# Side-chain changes in a minibinder against a DUF433 domain-containing protein

The target is a bacterial DUF433 domain-containing protein.

Target sequence: MALVVSDPDILGGEPVFAGTRVPIKNLTDYLEGGDTLDTFLDHFPSVRREQAVAFLEAAREHLAAVAATAAE

Starting binder sequence: SEEEEEFRRIVAEMIRELSGLVREILLSDVEDAQEIRRRLFRILKEIARKASRGELTKEDAERILAELRRIKEEFARALEEDERRAAQ

Predicted starting complex, target first:
Amino acid sequence: MALVVSDPDILGGEPVFAGTRVPIKNLTDYLEGGDTLDTFLDHFPSVRREQAVAFLEAAREHLAAVAATAAE
Amino acid sequence: SEEEEEFRRIVAEMIRELSGLVREILLSDVEDAQEIRRRLFRILKEIARKASRGELTKEDAERILAELRRIKEEFARALEEDERRAAQ
């Protein structure tokens, strides 16, 4: 199962956490503001901690790969 | 070339530092770490933007690595202060 789903029937295709209607952008907005992951999860309880952590780990791995490719 | 090899080494070190700090700082509940988390997230966005555009330079990577090390030190102090308060 994918971590992130873009479904035209959910918020016009906005990327959301799978099984929820919570946009990925909500997580990144909270973190950009300096809020903790716990605060985000308290405000969006349909998102499981495992989903949010898995997304952040995947995003980090992708960023590392892109940065390494840029160094080539 | 020697410069390209050094660039790759610096980027690898930058990525290593970043990976540790993302888990440690962004997932932390340390009081008075909000600005540290903001700074770390800004760095994430800069790396993402520049790397995807082929605009990440060796100079950027050097500056970012130095900033990550400063963030690491600042967070360590914030964590020590938080632990001291909890012990009282």

All structures and binding outcomes described here are predicted by computation, not measured.

## Val11 to Ala, Phe41 to Asn, Ile47 to Val and Ser52 to Asn

These four binder changes together score far below the starting sequence, which remains the working design. Originally, Val11 in helix 1 meets target Ala67 and Ala71. In helix 2, Phe41 covers target Thr28, Leu31 and Glu32, Ile47 meets target Leu63, and Ser52 grazes target Val66. The new complex cannot be modelled reliably. Loss of nonpolar surface is a plausible cause, although no change is isolated.

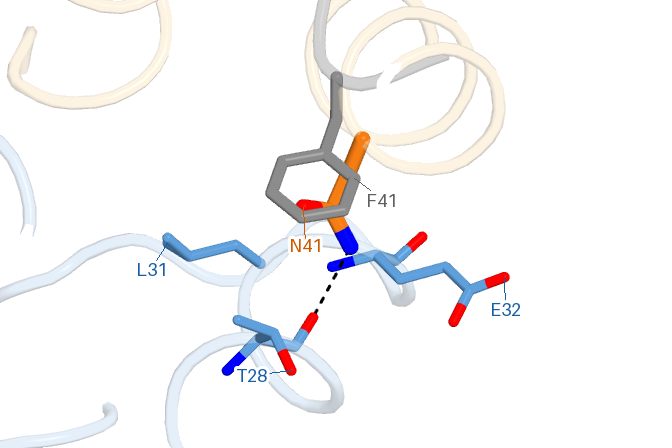
Phe41 to Asn beside target Thr28, Leu31 and Glu32, with the old side chain gray, the new one orange and target residues blue. Dashes in these pictures mark polar contacts in a single prediction; the text counts only contacts that most of the models share.

## Leu27 to Ile, Ser28 to Ala, Arg37 to Gln and Ala51 to Leu

This design ranks far lower than the working design. Before the changes, binder Leu27 rests on target Leu37, loop residue Ser28 skims target Thr36, Arg37 hydrogen-bonds to the backbone of target Gly34, and Ala51 meets target Val66 and Ala67. No dependable placement emerges afterward. Glutamine may fall short of the backbone, and leucine may crowd the alanine site.

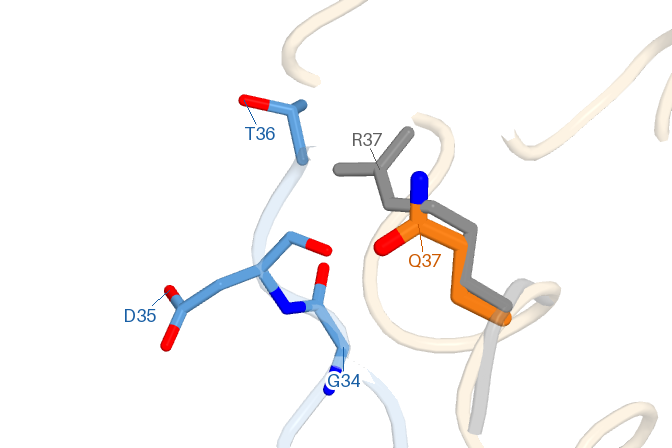
Arg37 to Gln, overlaid on the earlier pose, with target Gly34, Asp35 and Thr36.

## Ala51 to Val

Changing binder Ala51 to Val alone is expected to reduce affinity, so alanine stays. Both side chains lie against target Val66 and Ala67 from helix 2, and the contacts therefore do not explain the decline. Valine's branched side chain may fit less comfortably here, and it is generally less suited to a helix.

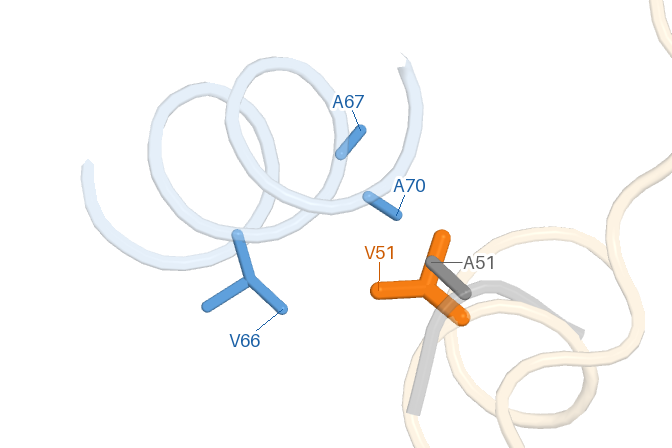
Ala51 to Val with target Val66, Ala67 and Ala70.

## Arg8 to Tyr, Val11 to Ala, Ser19 to Asp and Leu27 to Ala

The calculation strongly disfavors this set of helix 1 changes. In the working design, Arg8 and Val11 converge on target Ala71, Ser19 hydrogen-bonds to target Arg60, and Leu27 meets target Leu37. Aspartate could in principle pair with the target arginine, but the binder's position becomes uncertain. The alanines remove nonpolar bulk, an effect that cannot be separated from the other changes.

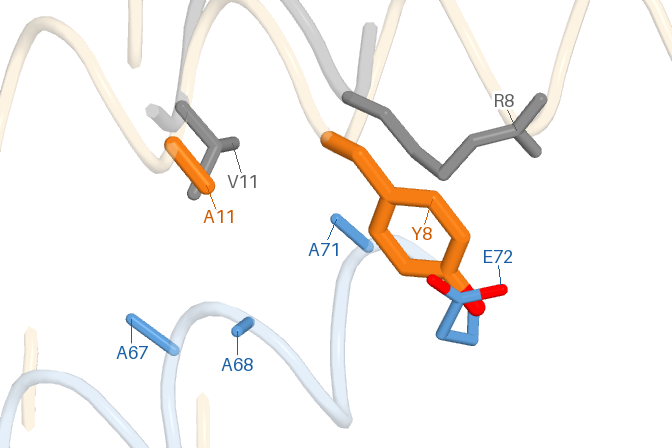
Arg8 to Tyr and Val11 to Ala, overlaid on the earlier pose, with target Ala67, Ala68, Ala71 and Glu72.

## Arg8 to Tyr

On its own, Arg8 to Tyr scores far below the working design, so it could account for the preceding result. Binder Arg8 lies against Ala71 near the target's C-terminus, whereas the tyrosine variant has no reliable binding mode. That modest contact hardly explains so large an effect; arginine's flexibility or positive charge may matter.

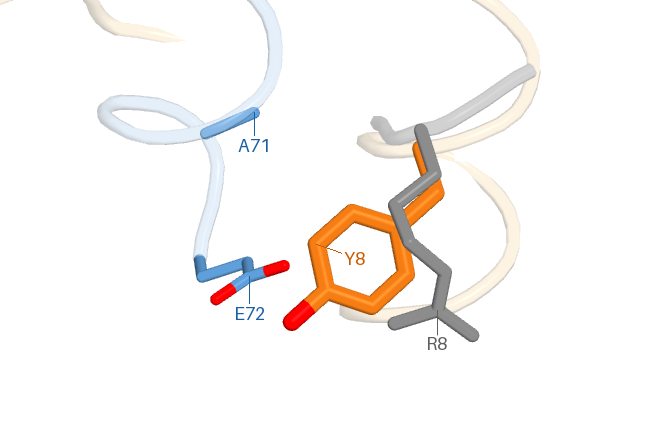
Arg8 to Tyr with target Ala71 and Glu72.

## Ser28 to Thr, Phe41 to Tyr, Ala48 to Leu and Ser52 to Glu

This combination is far inferior by the score. Of the original binder residues, only Phe41 is substantially engaged, against target Thr28, Leu31 and Glu32. Ser28, Ala48 and Ser52 just reach target Thr36, Leu63 and Val66, respectively. All four side chains grow, so crowding is possible, but the resulting model is too uncertain to locate any clash.

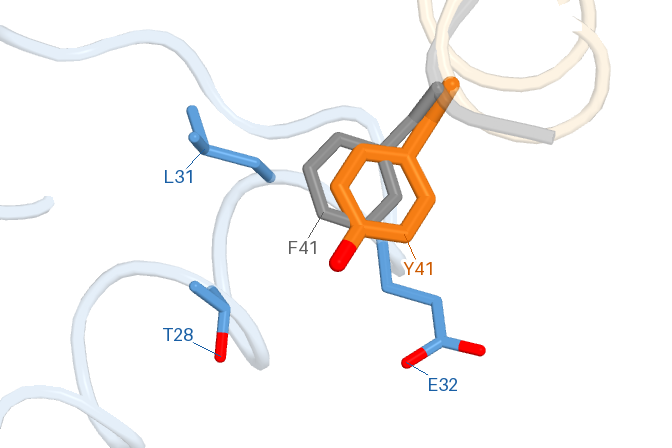
Phe41 to Tyr with target Thr28, Leu31 and Glu32.

## Gln34 to Arg, Arg37 to Gly, Arg38 to Tyr and Lys45 to Asp

Together, these helix 2 changes are expected to reduce affinity sharply. In the working design, Gln34 and Arg38 hydrogen-bond to the backbone of target Gly33, Arg37 does so at target Gly34, and Lys45 forms a salt bridge with target Glu32. The variant yields no credible complex. Glycine removes a side chain and may loosen the helix, while aspartate would face a target residue of like charge.

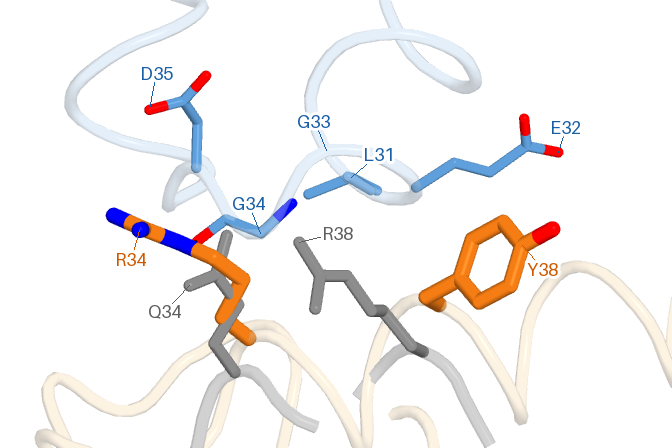
Arg38 to Tyr and Gln34 to Arg with target Leu31, Glu32, Gly33, Gly34 and Asp35.

## Glu4 to Gln, Val22 to Ile, Gln34 to Lys and Phe41 to Tyr

This design ranks higher and becomes the working design. In helix 1, two positions that lacked stable contacts now engage: Gln4 hydrogen-bonds to the backbone of target Ala71, and the larger Ile22 reaches target Arg60. Unlike glutamate, glutamine can donate a hydrogen bond to a carbonyl.

In helix 2, Lys34 stays against target Gly34 and trades the hydrogen bond to target Gly33 for a salt bridge with target Asp35. Tyr41 still covers target Leu31 and Glu32, though no longer Thr28. Elsewhere, binder Ser19 loses its hydrogen bond and packing with target Arg60. The gains apparently outweigh these losses, but no single change can be credited.

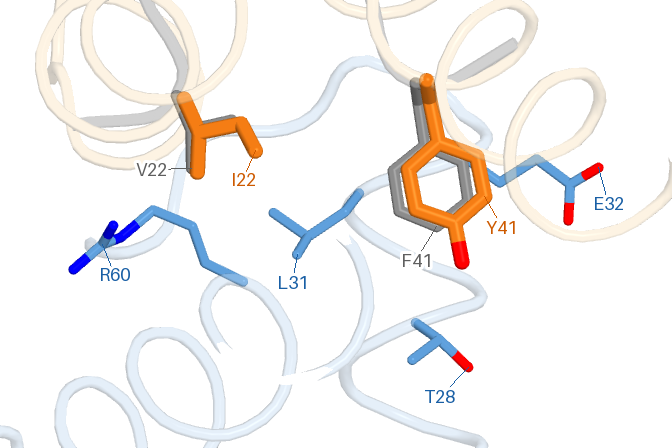
Phe41 to Tyr and Val22 to Ile with target Thr28, Leu31, Glu32 and Arg60.

## Val11 to Ile, Glu17 to Gln, Asp29 to Leu and Arg38 to Tyr

With these changes, the binder scores far below the new working design. Beforehand, Val11 meets target Ala67 and Ala71, Glu17 has no lasting target contact, and loop residue Asp29 sits near the similarly charged target Asp38. Removing that repulsion looks helpful, but tyrosine may sacrifice the hydrogen bond from binder Arg38 to target Gly33. Without a trustworthy new structure, the cause stays open.

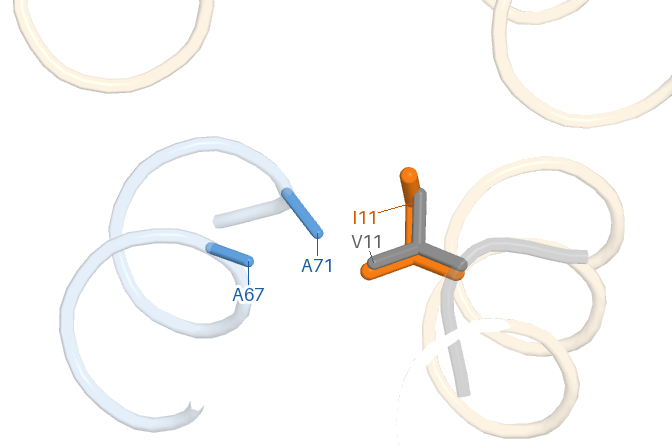
Val11 to Ile with target Ala67 and Ala71.

## Arg38 to Lys

Arg38 to Lys scores about level with the working design and is not adopted. The binder's arginine hydrogen-bonds to the backbone of target Gly33; lysine loses that bond but lies along target Gly33 and Gly34. The bond thus seems dispensable when another long, positive side chain occupies the site.

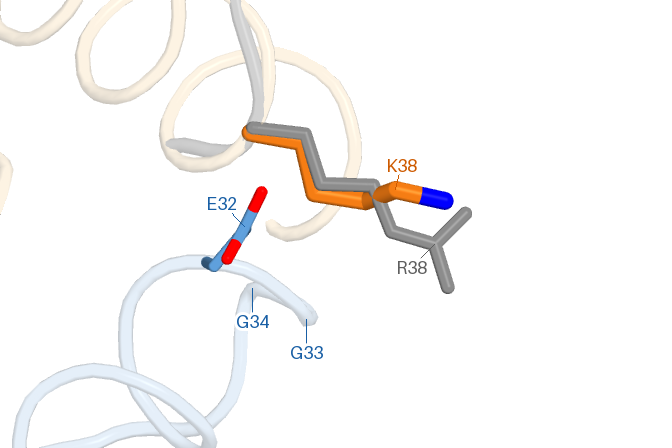
Arg38 to Lys with target Glu32, Gly33 and Gly34.

## Phe7 to Trp, Arg8 to Ile, Tyr41 to His and Lys45 to Tyr

This design is heavily disfavored by the calculation. It disturbs two regions: binder Phe7 and Arg8 at target Ala71, and binder Tyr41 and Lys45 at target Glu32. The new contacts cannot be assigned with confidence. Tyrosine cannot preserve the Lys45 salt bridge, and replacing Arg8 has already proved costly once, so either may contribute.

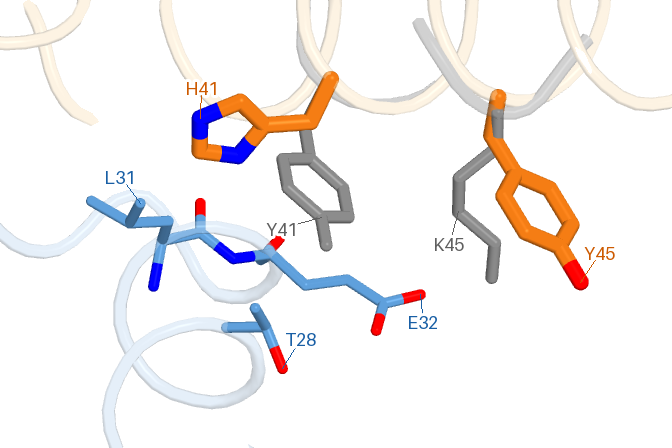
Tyr41 to His and Lys45 to Tyr, overlaid on the earlier pose, with target Thr28, Leu31 and Glu32.

## Arg37 to Gln

A large reduction in affinity is expected from Arg37 to Gln alone. Binder Arg37 extends from helix 2 to lie against target loop residue Gly34 and hydrogen-bond to its backbone. With glutamine, the prediction no longer settles on a binding position. Glutamine can also donate hydrogen bonds, which suggests that arginine's reach or charge is what this site needs.

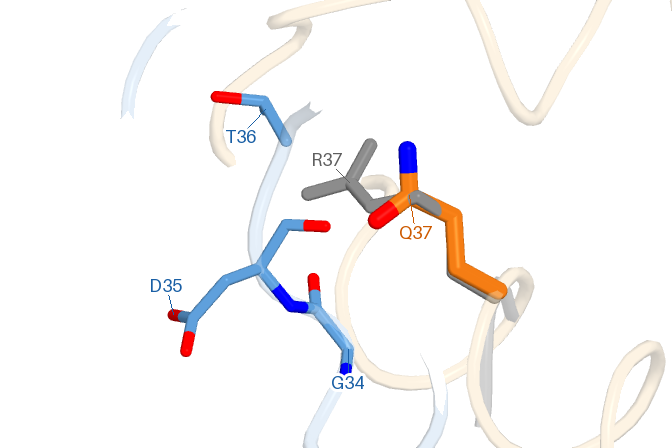
Arg37 to Gln, overlaid on the earlier pose, with target Gly34, Asp35 and Thr36.

## Phe7 to Gln, Leu18 to Lys and Ser19 to Arg

These three helix 1 changes rank far lower than the working design. There, Phe7 rests on target Ala71, while Leu18 and Ser19 lightly brush target Leu63 and Arg60, respectively. The variant's arrangement is unresolved. In the old geometry, it would put a charge near the target leucine, bring two arginines together and remove an aromatic contact, any of which could be unfavorable.

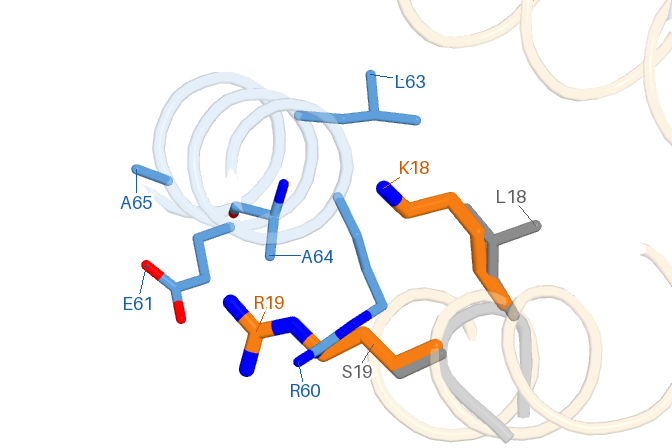
Leu18 to Lys and Ser19 to Arg, overlaid on the earlier pose, with target Arg60, Glu61, Leu63, Ala64 and Ala65.

## Phe7 to Glu, Arg23 to Leu, Arg37 to Thr and Lys58 to Arg

By the score, this design is greatly inferior. It removes the binder's ring at target Ala71, the Arg23 salt bridge with target Glu57, and the arginine that bonds to target Gly34. Binder Lys58, in helix 3, has no persistent target contact. Leucine would ease the repulsion between Arg23 and target Arg60, but no convincing complex results. Given the glutamine result, losing Arg37 may be cause enough.

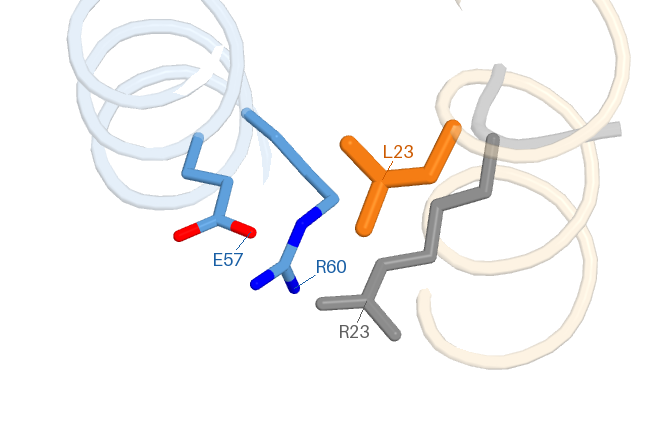
Arg23 to Leu with target Glu57 and Arg60.

## Leu44 to Met

Leu44 to Met is expected to enhance affinity and enters the working design. Leucine at this position in binder helix 2 only grazes target Leu63, whereas methionine settles against it. The longer, unbranched and more flexible side chain probably closes a small gap while keeping the contact nonpolar.

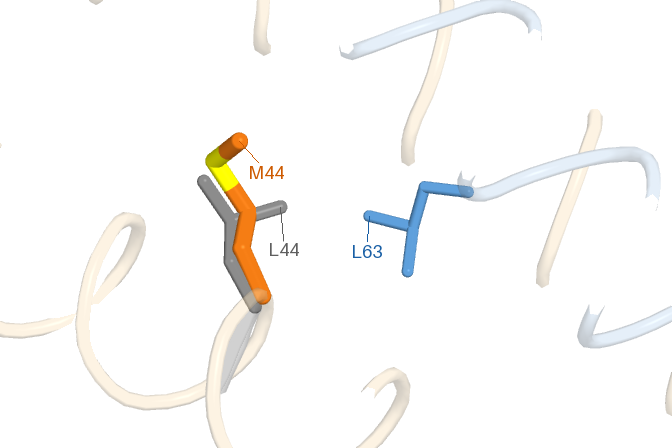
Leu44 to Met with target Leu63.

## Ser19 to Asn, Leu26 to Tyr and Arg53 to Ala

This design scores above the working design, and all three changes are carried forward. Binder Ser19 by now lies against target Arg60 again; asparagine keeps that contact and adds a hydrogen bond, for which its amide oxygen is a suitable acceptor. Leu26 only skims target Leu31 and Leu37, while the larger Tyr26 rests on target Leu31. Binder position 53 has no stable target contact before or after. The helix 1 changes are the likelier contributors, though neither is tested alone.

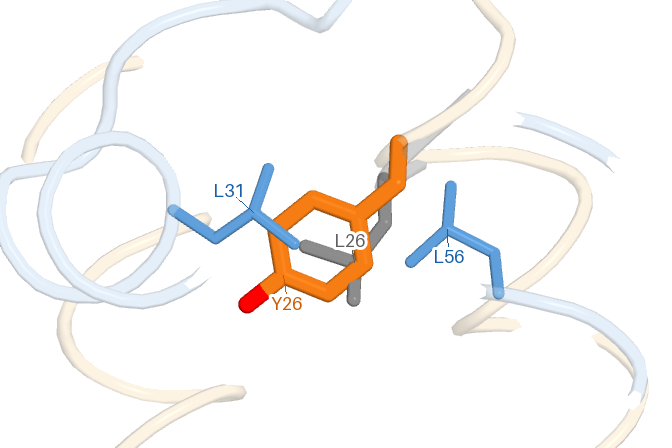
Leu26 to Tyr with target Leu31 and Leu56.

## Arg8 to Phe, Tyr26 to Leu, Lys34 to Val and Met44 to Ile

The calculation places this combination far below the working design. It replaces the binder side chains that recently gained contact with target Leu31 and Leu63, and removes the Lys34 salt bridge with target Asp35. No reliable interface is predicted. Phenylalanine in place of Arg8, beside target Ala71, resembles the disfavored tyrosine, but its share of the loss is unknown.

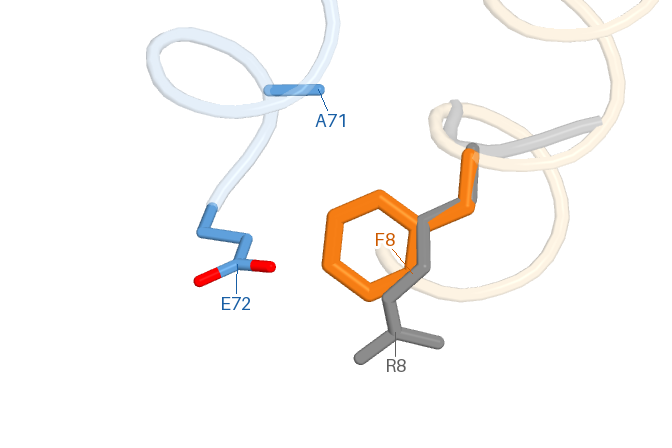
Arg8 to Phe with target Ala71 and Glu72.

## Val11 to Ile

Val11 to Ile leaves the ranking essentially unchanged, and valine is retained. Either binder residue meets target Ala71. Elsewhere, binder Phe7 and Leu56 gain contact with target Ala70, and Ile47 with target Ala67, without evident benefit. The tolerance suggests that the earlier loss involving Ile11 owes more to its accompanying changes, although the working design has since changed.

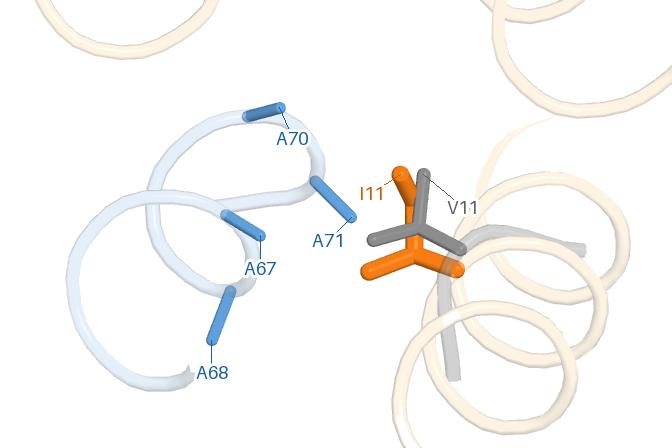
Val11 to Ile with target Ala67, Ala68, Ala70 and Ala71.

## Ser28 to Asn, Lys34 to Met, Ala48 to Ile and Ala51 to Leu

This design ranks far lower and is set aside. Binder Asn28 loses serine's faint contact with target Thr36, and Met34 stays against target Gly34 but forfeits the salt bridge with target Asp35. Ile48 still only brushes target Leu63, while Leu51 reaches target Ala67 as well as Val66.

Contacts also shift along helix 1. Val11 leaves target Ala71, Ile15 leaves target Ala68, and the Asn19 hydrogen bond to target Arg60 gives way to backbone-mediated bonding. Arg8 gains a hydrogen bond to the backbone of target Ala71. Added bulk may displace the helices, with the lost salt bridge compounding the cost.

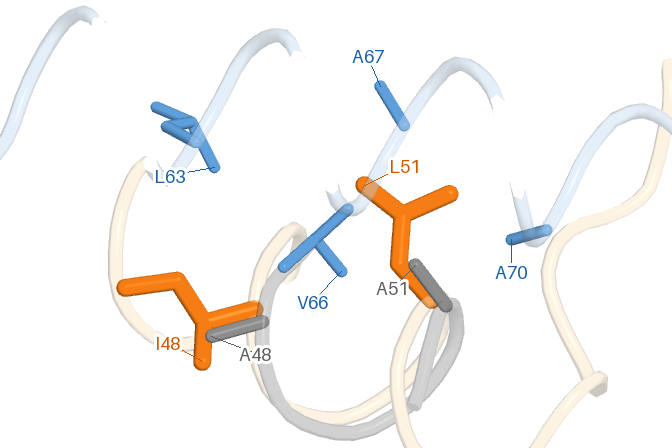
Ala51 to Leu and Ala48 to Ile with target Leu63, Val66, Ala67 and Ala70.

## The final design and what the predictions favor

The best design carries Glu4 to Gln, Ser19 to Asn, Val22 to Ile, Leu26 to Tyr, Gln34 to Lys, Phe41 to Tyr, Leu44 to Met and Arg53 to Ala. It ranks far higher than the start, and its interface is predicted with confidence.

Final binder sequence: SEEQEEFRRIVAEMIRELNGLIREIYLSDVEDAKEIRRRLYRIMKEIARKASAGELTKEDAERILAELRRIKEEFARALEEDERRAAQ

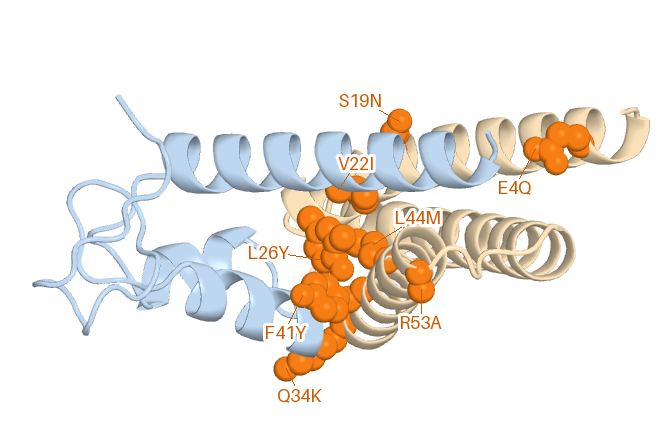
The final complex, with the target pale blue, the binder pale orange and side chains that differ from the start as orange spheres.

Along the target's alanine-rich C-terminal helix, the predictions favor closely fitted nonpolar side chains. Binder Phe7, Val11 and Ile15 cover the alanines, with isoleucine also tolerated at 11, while Leu18, Met44 and Ile47 gather around target Leu63. Single changes support methionine over leucine at 44, alanine over valine at 51, and arginine over tyrosine at 8.

Around target Glu32 to Asp35, the predictions favor long, positive binder side chains: Arg37 most clearly, arginine or lysine at 38, and the salt-bridging Lys34 and Lys45. Support for those two lysines comes only from combined changes. The same holds for Tyr26 and Tyr41 against target Leu31, Asn19 and Ile22 at target Arg60, Arg23 opposite target Glu57, and Gln4 at the backbone of target Ala71.

The predictions argue most directly against glutamine at binder position 37, an aromatic ring at 8 and extra bulk at 51. Less directly, they disfavor removing salt bridges, trimming nonpolar contacts or introducing a charge opposite a like charge on the target.